# Shaping a minibinder against a fungal AP complex sigma subunit

The target is a fungal sigma subunit, the small chain of an adaptor protein (AP) complex that sorts membrane cargo. Its site is a largely hydrophobic face of beta strands, bordered by a helix, loops and a few charges.

Target sequence: MIHAVIIFNTSGVPRLTKFYTPIHRSSQALVRRIYSLISTRTGGLCNFLDAPELEDFLGQKDEGEKLRVVYRSYATLHFVFVVDSAESELGILDLIQACY

The starting binder has 88 residues and lays two loop-linked helices across this face.

Starting sequence: QEEEEEEEEEEELEEELEKLDKKIVEIAEKIVDMIYEWSKRARGRHGGSEEERRRIARLLRELLRIDRLLAEYEEYRARLRRRRRRRQ

Computed backbone of the complex, before any changes:
Amino acid sequence: MIHAVIIFNTSGVPRLTKFYTPIHRSSQALVRRIYSLISTRTGGLCNFLDAPELEDFLGQKDEGEKLRVVYRSYATLHFVFVVDSAESELGILDLIQACY
Amino acid sequence: QEEEEEEEEEEELEEELEKLDKKIVEIAEKIVDMIYEWSKRARGRHGGSEEERRRIARLLRELLRIDRLLAEYEEYRARLRRRRRRRQ
Repeated sequence: MIHAVIIFNTSGVPRLTKFYTPIHRSSQALVRRIYSLISTRTGGLCNFLDAPELEDFLGQKDEGEKLRVVYRSYATLHFVFVVDSAESELGILDLIQACY
Repeated sequence: QEEEEEEEEEEELEEELEKLDKKIVEIAEKIVDMIYEWSKRARGRHGGSEEERRRIARLLRELLRIDRLLAEYEEYRARLRRRRRRRQ
């Protein structure tokens, strides 16, 4: 399942935020945390990462949901999807393919 | 007169920049909505249908086109601002 989608510009300004599951803390804090995760990644890393620190913000705490981040840059935007293990991460990336 | 014309030109440029920025966000939201709806139907299957992929690809191409136009307008604004500073 997709829990949240956030789109940032190159300066880290959120252009779109959508939440599909309840959020337990400040949405602004969640957005800042997500940007911090993405901005520290180097270009050699894959477009997937485990995001255990986001489990305090999203989903039900006692269900043990494992959250991951799927992200890709396109144009001047960074598309960021917060997903659980039931989601096809490669399927999402395939849909956000570069236009050549 | 010349200063007033340059001020009007910059104001028109700022309006165009805002329109393009709103259009970028609008297209991005359409793409996200399509991916979310795919996710609900697919239940973990890889990729969408060929039609869904083509529709998203068209929106991504439009997004790229608008992004390039935005960059051109931003450069023009920078040149206009340099001209105005030199004329003071």

All structures and effects on binding here are computed predictions, not laboratory measurements. Each design is ranked against the template, the best design so far. Mutated residues always belong to the binder, and the residues they touch to the target.

## 1. Positions 47 and 53

Alanine goes in place of Gly47, a loop residue grazing Gly91 and Asp94, and histidine in place of Arg53, which salt-bridges to Asp94 from the second helix. The ranking is essentially unchanged. Ala47 finds no steady partner, while His53 hydrogen-bonds to Asp94 and rests on Leu95, perhaps compensating for the lost charge pair.

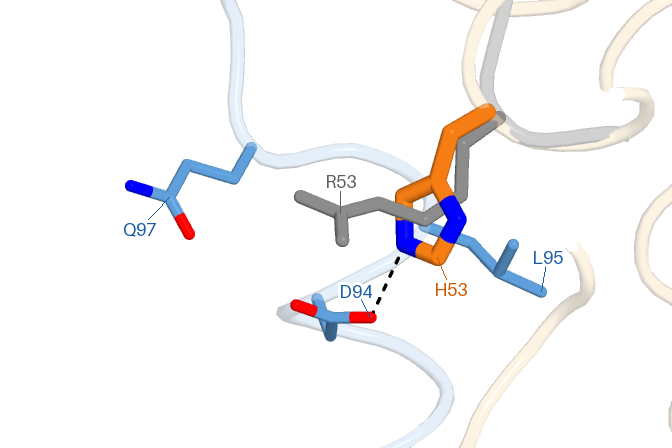
Histidine (orange, new) in place of Arg53 (gray, old), near target Asp94 and Leu95 (blue). Only one of the repeated predictions is pictured each time, with dashes for its possible hydrogen bonds; the text counts only contacts that most of the models share.

## 2. Positions 36 and 61

This design has phenylalanine in place of Tyr36, which lies against Ile2 and Tyr20 from the first helix, and lysine in place of Arg61, which brushes Tyr74 and Cys99. It ranks level with the template. Phe36 keeps both partners, so the hydroxyl seems dispensable, and Lys61 leans on Cys99.

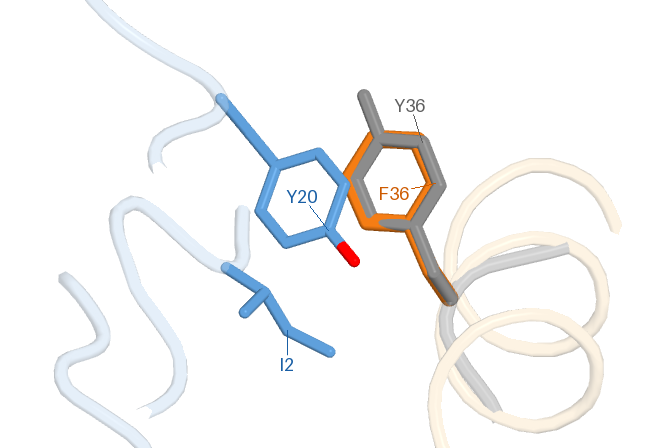
Phenylalanine in place of Tyr36, beside target Ile2 and Tyr20.

## 3. Positions 31 and 36

Leucine goes in place of both Ile31, marginally touching Phe79, and Tyr36, on Ile2 and Tyr20. The rank holds steady. Leu31 settles on Phe79 and Leu36 on Ile2 and Phe81. The binder shifts and its Asp21 loses a salt bridge to target Arg15, a loss the new packing may offset.

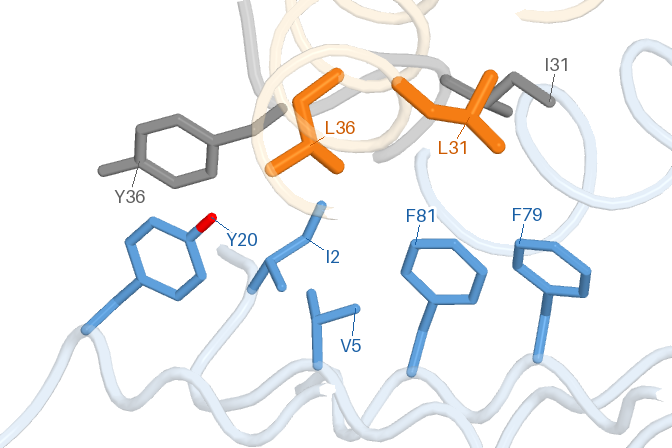
Leucines in place of Ile31 and Tyr36, near target Ile2, Phe79 and Phe81.

## 4. Positions 38, 47 and 53

Isoleucine goes in place of Trp38, which covers Gly91, Ile92 and Leu95, proline in place of the peripheral Gly47, and tyrosine in place of Arg53, Asp94's partner. The design ranks about the same. In a shifted pose, Ile38 touches Ile92, Tyr53 touches Leu95 and Pro47 has no lasting contact. Neither the large ring nor this salt bridge appears essential.

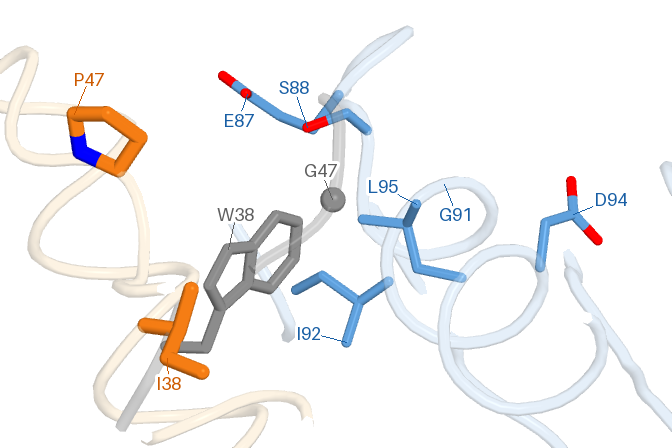
Isoleucine in place of Trp38 and proline in place of Gly47, near target Gly91, Ile92 and Leu95.

## 5. Positions 21, 32 and 61

Here we have tyrosine in place of both Asp21, paired with Arg15, and the lightly engaged Arg61, with glutamate in place of Val32, which sits on Val5, Ile7, Leu16 and Phe79. This ranks far worse. Neither tyrosine engages appreciably. Glu32 keeps Val5 but turns to Lys18 and Tyr20, hydrogen-bonding to the latter. A charge on the hydrophobic strands is the likeliest cost, though the lost salt bridge may contribute.

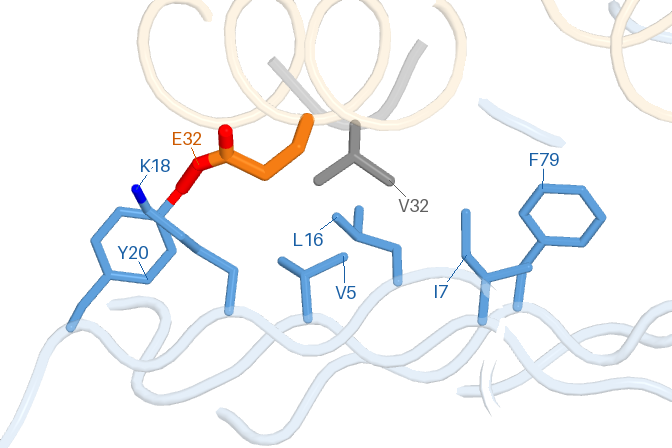
Glutamate in place of Val32, among target Val5, Ile7, Leu16, Lys18, Tyr20 and Phe79.

## 6. Positions 24, 31 and 67

Valine goes in place of both Ile24, on Leu77, and Ile31, grazing Phe79. Serine goes in place of Asp67, which touches Ala75 and hydrogen-bonds to Thr76. The ranking hardly moves. All three shorter side chains barely reach the target, suggesting that the original contacts contribute little.

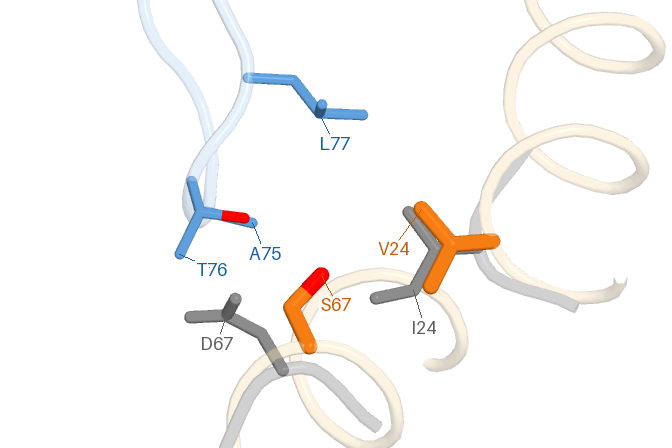
Serine in place of Asp67 and valine in place of Ile24, near target Ala75, Thr76 and Leu77.

## 7. Positions 35, 36 and 53

Lysine goes in place of Ile35, nestled against Phe81, Ile92 and Leu95, arginine in place of Tyr36, on Ile2 and Tyr20, and leucine in place of Arg53, paired with Asp94. The result ranks worse. The binder moves: Lys35 keeps Leu95 and pairs with Glu87, Arg36 keeps only Tyr20, and Leu53 disengages. The new salt bridge probably cannot repay the lost hydrophobic packing.

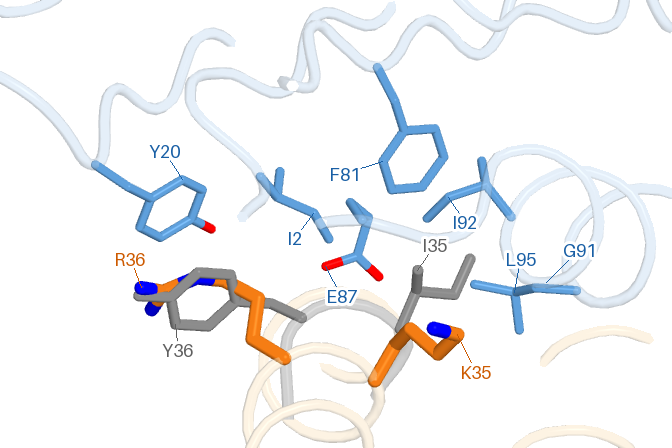
Lysine in place of Ile35 and arginine in place of Tyr36, near target Tyr20, Phe81, Glu87 and Leu95.

## 8. Positions 21 and 35

Threonine in place of Asp21, Arg15's partner, accompanies histidine in place of Ile35, on Phe81, Ile92 and Leu95. The design ranks far worse. The pose shifts, Thr21 is out of contact and His35 loses Phe81. A polar ring plausibly suits this greasy patch poorly, but either mutation could be responsible.

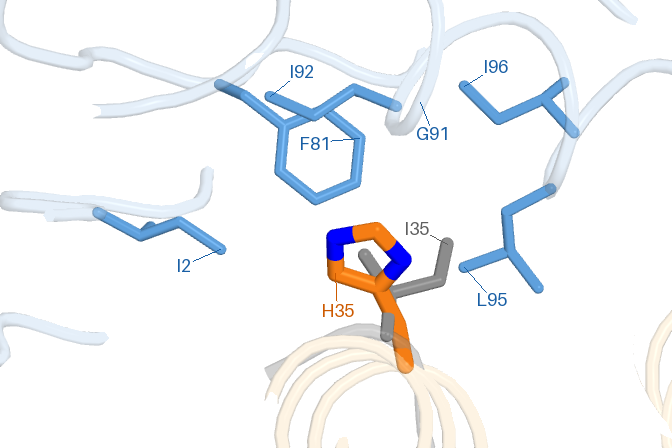
Histidine in place of Ile35, near target Phe81, Ile92 and Leu95.

## 9. Positions 47 and 60

Lysine goes in place of the loop's barely engaged Gly47, and phenylalanine in place of Leu60, which contacts Tyr74 and Ile96. There is no real change in rank. Lys47 remains marginal, while Phe60 adds Phe79 and Cys99. There seems to be room for a ring, though no evident reward.

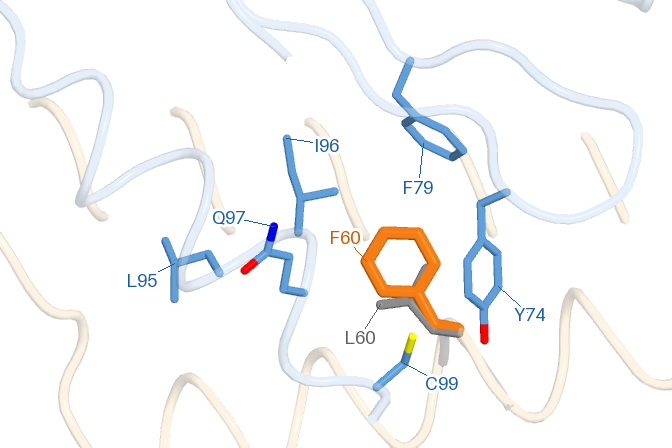
Phenylalanine in place of Leu60, among target Tyr74, Phe79, Ile96 and Cys99.

## 10. Positions 25 and 35

Alanine goes in place of Val25, which rests on Arg15, and tryptophan in place of Ile35, on Phe81, Ile92 and Leu95. This ranks worse. Ala25 scarcely reaches Arg15, and Trp35 trades Ile92 for Phe79 as the binder shifts. The indole may be too bulky to sit as isoleucine does.

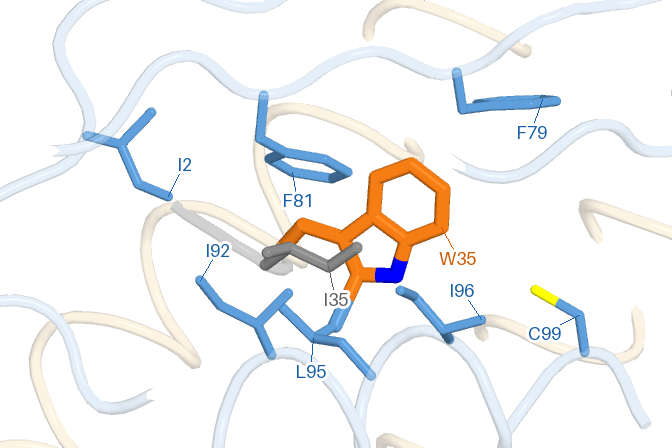
Tryptophan in place of Ile35, near target Phe79, Phe81, Ile92 and Leu95.

## 11. Positions 35, 36 and 60

Tryptophan in place of Ile35 now comes with methionine in place of Tyr36, on Ile2 and Tyr20, and phenylalanine in place of Leu60, on Tyr74 and Ile96. The combination ranks worse. Met36 keeps both partners and Phe60 lies on Tyr74, Phe79 and Cys99, but Trp35 loses Ile92 and the pose moves. Since Phe60 was tolerated earlier, suspicion falls mainly on the tryptophan.

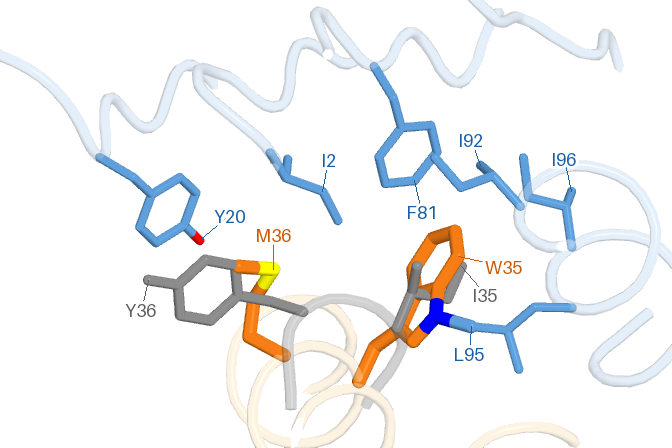
Tryptophan in place of Ile35 and methionine in place of Tyr36, near target Ile2, Tyr20, Phe81 and Leu95.

## 12. Positions 35 and 48

Methionine goes in place of Ile35, on Phe81, Ile92 and Leu95, and serine in place of Gly48, a loop residue skimming Leu95. The design ranks worse. Ser48 has no steady contact, and Met35 loses Ile92 in a shifted pose. Hydrophobicity alone seems insufficient here, and isoleucine's compact, branched shape may matter, although the loop mutation cannot be excluded.

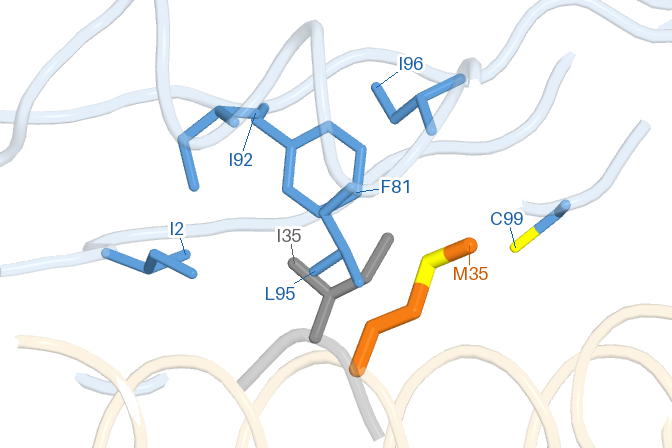
Methionine in place of Ile35, near target Phe81, Ile92 and Leu95.

## 13. Positions 38 and 46

Isoleucine goes in place of Trp38, over Gly91, Ile92 and Leu95, and arginine in place of His46, which hydrogen-bonds to Ser88 from the loop. This ranks better and becomes the template. Ile38 touches Leu95, while Arg46 lies on Gly91 and salt-bridges to Asp94. Ile38 featured in the neutral design 4, which points toward the new charge pair without isolating it.

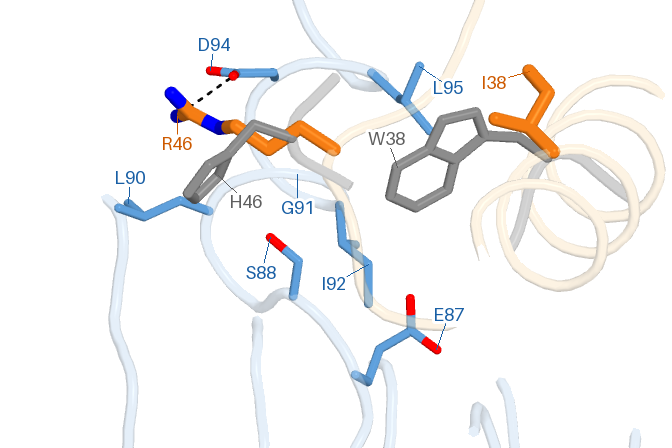
Isoleucine in place of Trp38 and arginine in place of His46, near target Ser88, Gly91, Asp94 and Leu95.

## 14. Positions 31, 60 and 67

Phenylalanine goes in place of Ile31, barely on Phe79, methionine in place of Leu60, now against Tyr74, Phe79 and Ile96 through Ala98, and asparagine in place of Asp67, on Thr76 and Leu77. The design ranks better, and all three mutations enter the template. Phe31 packs against Phe79, Met60 meets Tyr74, Phe79 and Cys99, and Asn67 keeps Leu77 and the Thr76 hydrogen bond. Better coverage of Phe79 is a plausible reason, but the credit cannot be divided.

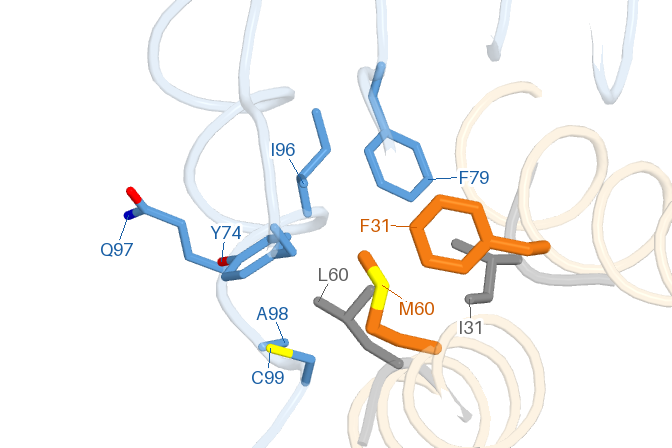
Methionine in place of Leu60 and phenylalanine in place of Ile31, near target Tyr74, Phe79 and Cys99.

## 15. Positions 28, 36 and 70

Methionine goes in place of Ala28, on Leu16, serine in place of Tyr36, on Ile2 and Tyr20, and glutamate in place of Leu70, on Arg15. The rank stays about level. Met28 adds Ile7, Arg15 and Leu77, Glu70 pairs with Arg15, and Ser36 hydrogen-bonds to Tyr20 but loses Ile2. Gains and losses may cancel.

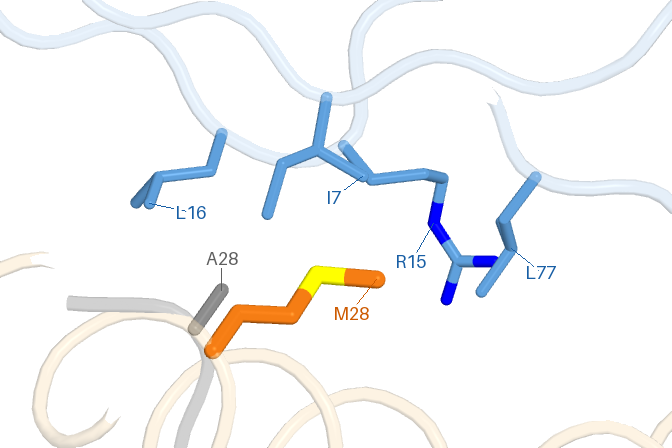
Methionine in place of Ala28, among target Ile7, Arg15, Leu16 and Leu77.

## 16. Positions 24, 36 and 44

Glutamine goes in place of Ile24, now on Arg15, proline in place of Tyr36, on Ile2 and Tyr20, and leucine in place of Gly44, grazing Ser88. This ranks far worse. Gln24 and Leu44 engage little or not at all, Pro36 keeps only Tyr20, and the shifted binder loses its Glu29 salt bridge to target Lys18. Because serine was tolerated at 36, proline's disruption of the helix is a likelier cause than the missing ring.

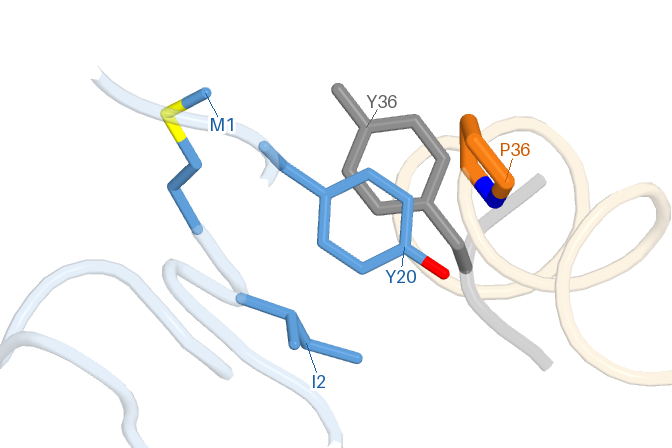
Proline in place of Tyr36, near target Ile2 and Tyr20.

## 17. Positions 42 and 84

Arginine goes in place of Ala42 and isoleucine in place of Arg84, neither of which steadily touches the target. The design ranks worse. Ile84 stays clear, while Arg42 pairs with Glu87 and hydrogen-bonds to the backbone of Ser88 and Gly91. The binder's Ile35 loses target Ile96, but the contacts offer no clear explanation.

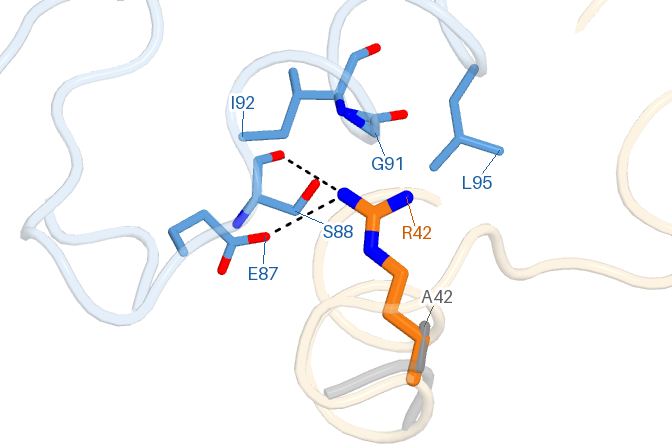
Arginine in place of Ala42, near target Glu87, Ser88 and Gly91.

## What the predictions favor

Design 14 is the best overall, carrying Phe31, Ile38, Arg46, Met60 and Asn67. It ranks far better than the start, with a confidently predicted interface.

Final sequence: QEEEEEEEEEEELEEELEKLDKKIVEIAEKFVDMIYEISKRARGRRGGSEEERRRIARLMRELLRINRLLAEYEEYRARLRRRRRRRQ

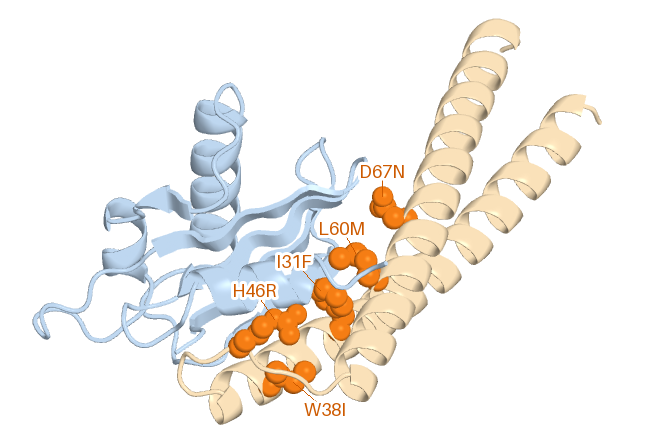
The final complex, with the target pale blue, the binder pale orange and the mutated side chains as orange spheres.

The predictions favor compact hydrophobic side chains at the center: binder Val32 on target Val5, Leu16 and Phe81, and binder Ile35 on target Phe81, Leu95 and Ile96. Every design altering either ranks worse, though always with other mutations present. Beside them, binder Phe31 and Met60 cover target Phe79, and binder positions 36, 47 and 53 accept varied side chains.

Around the rim, the favored design pairs binder Arg46 and Arg53 with target Asp94, binder Glu29 and Asp33 with target Lys18, and binder Asp21 and Glu74 with target Arg15. Binder Asn67 hydrogen-bonds to target Thr76.

The models argue against charge at 32, against polar, bulky or flexible replacements at 35, and against proline within the first helix. Extra contacts alone do not guarantee stronger predicted binding.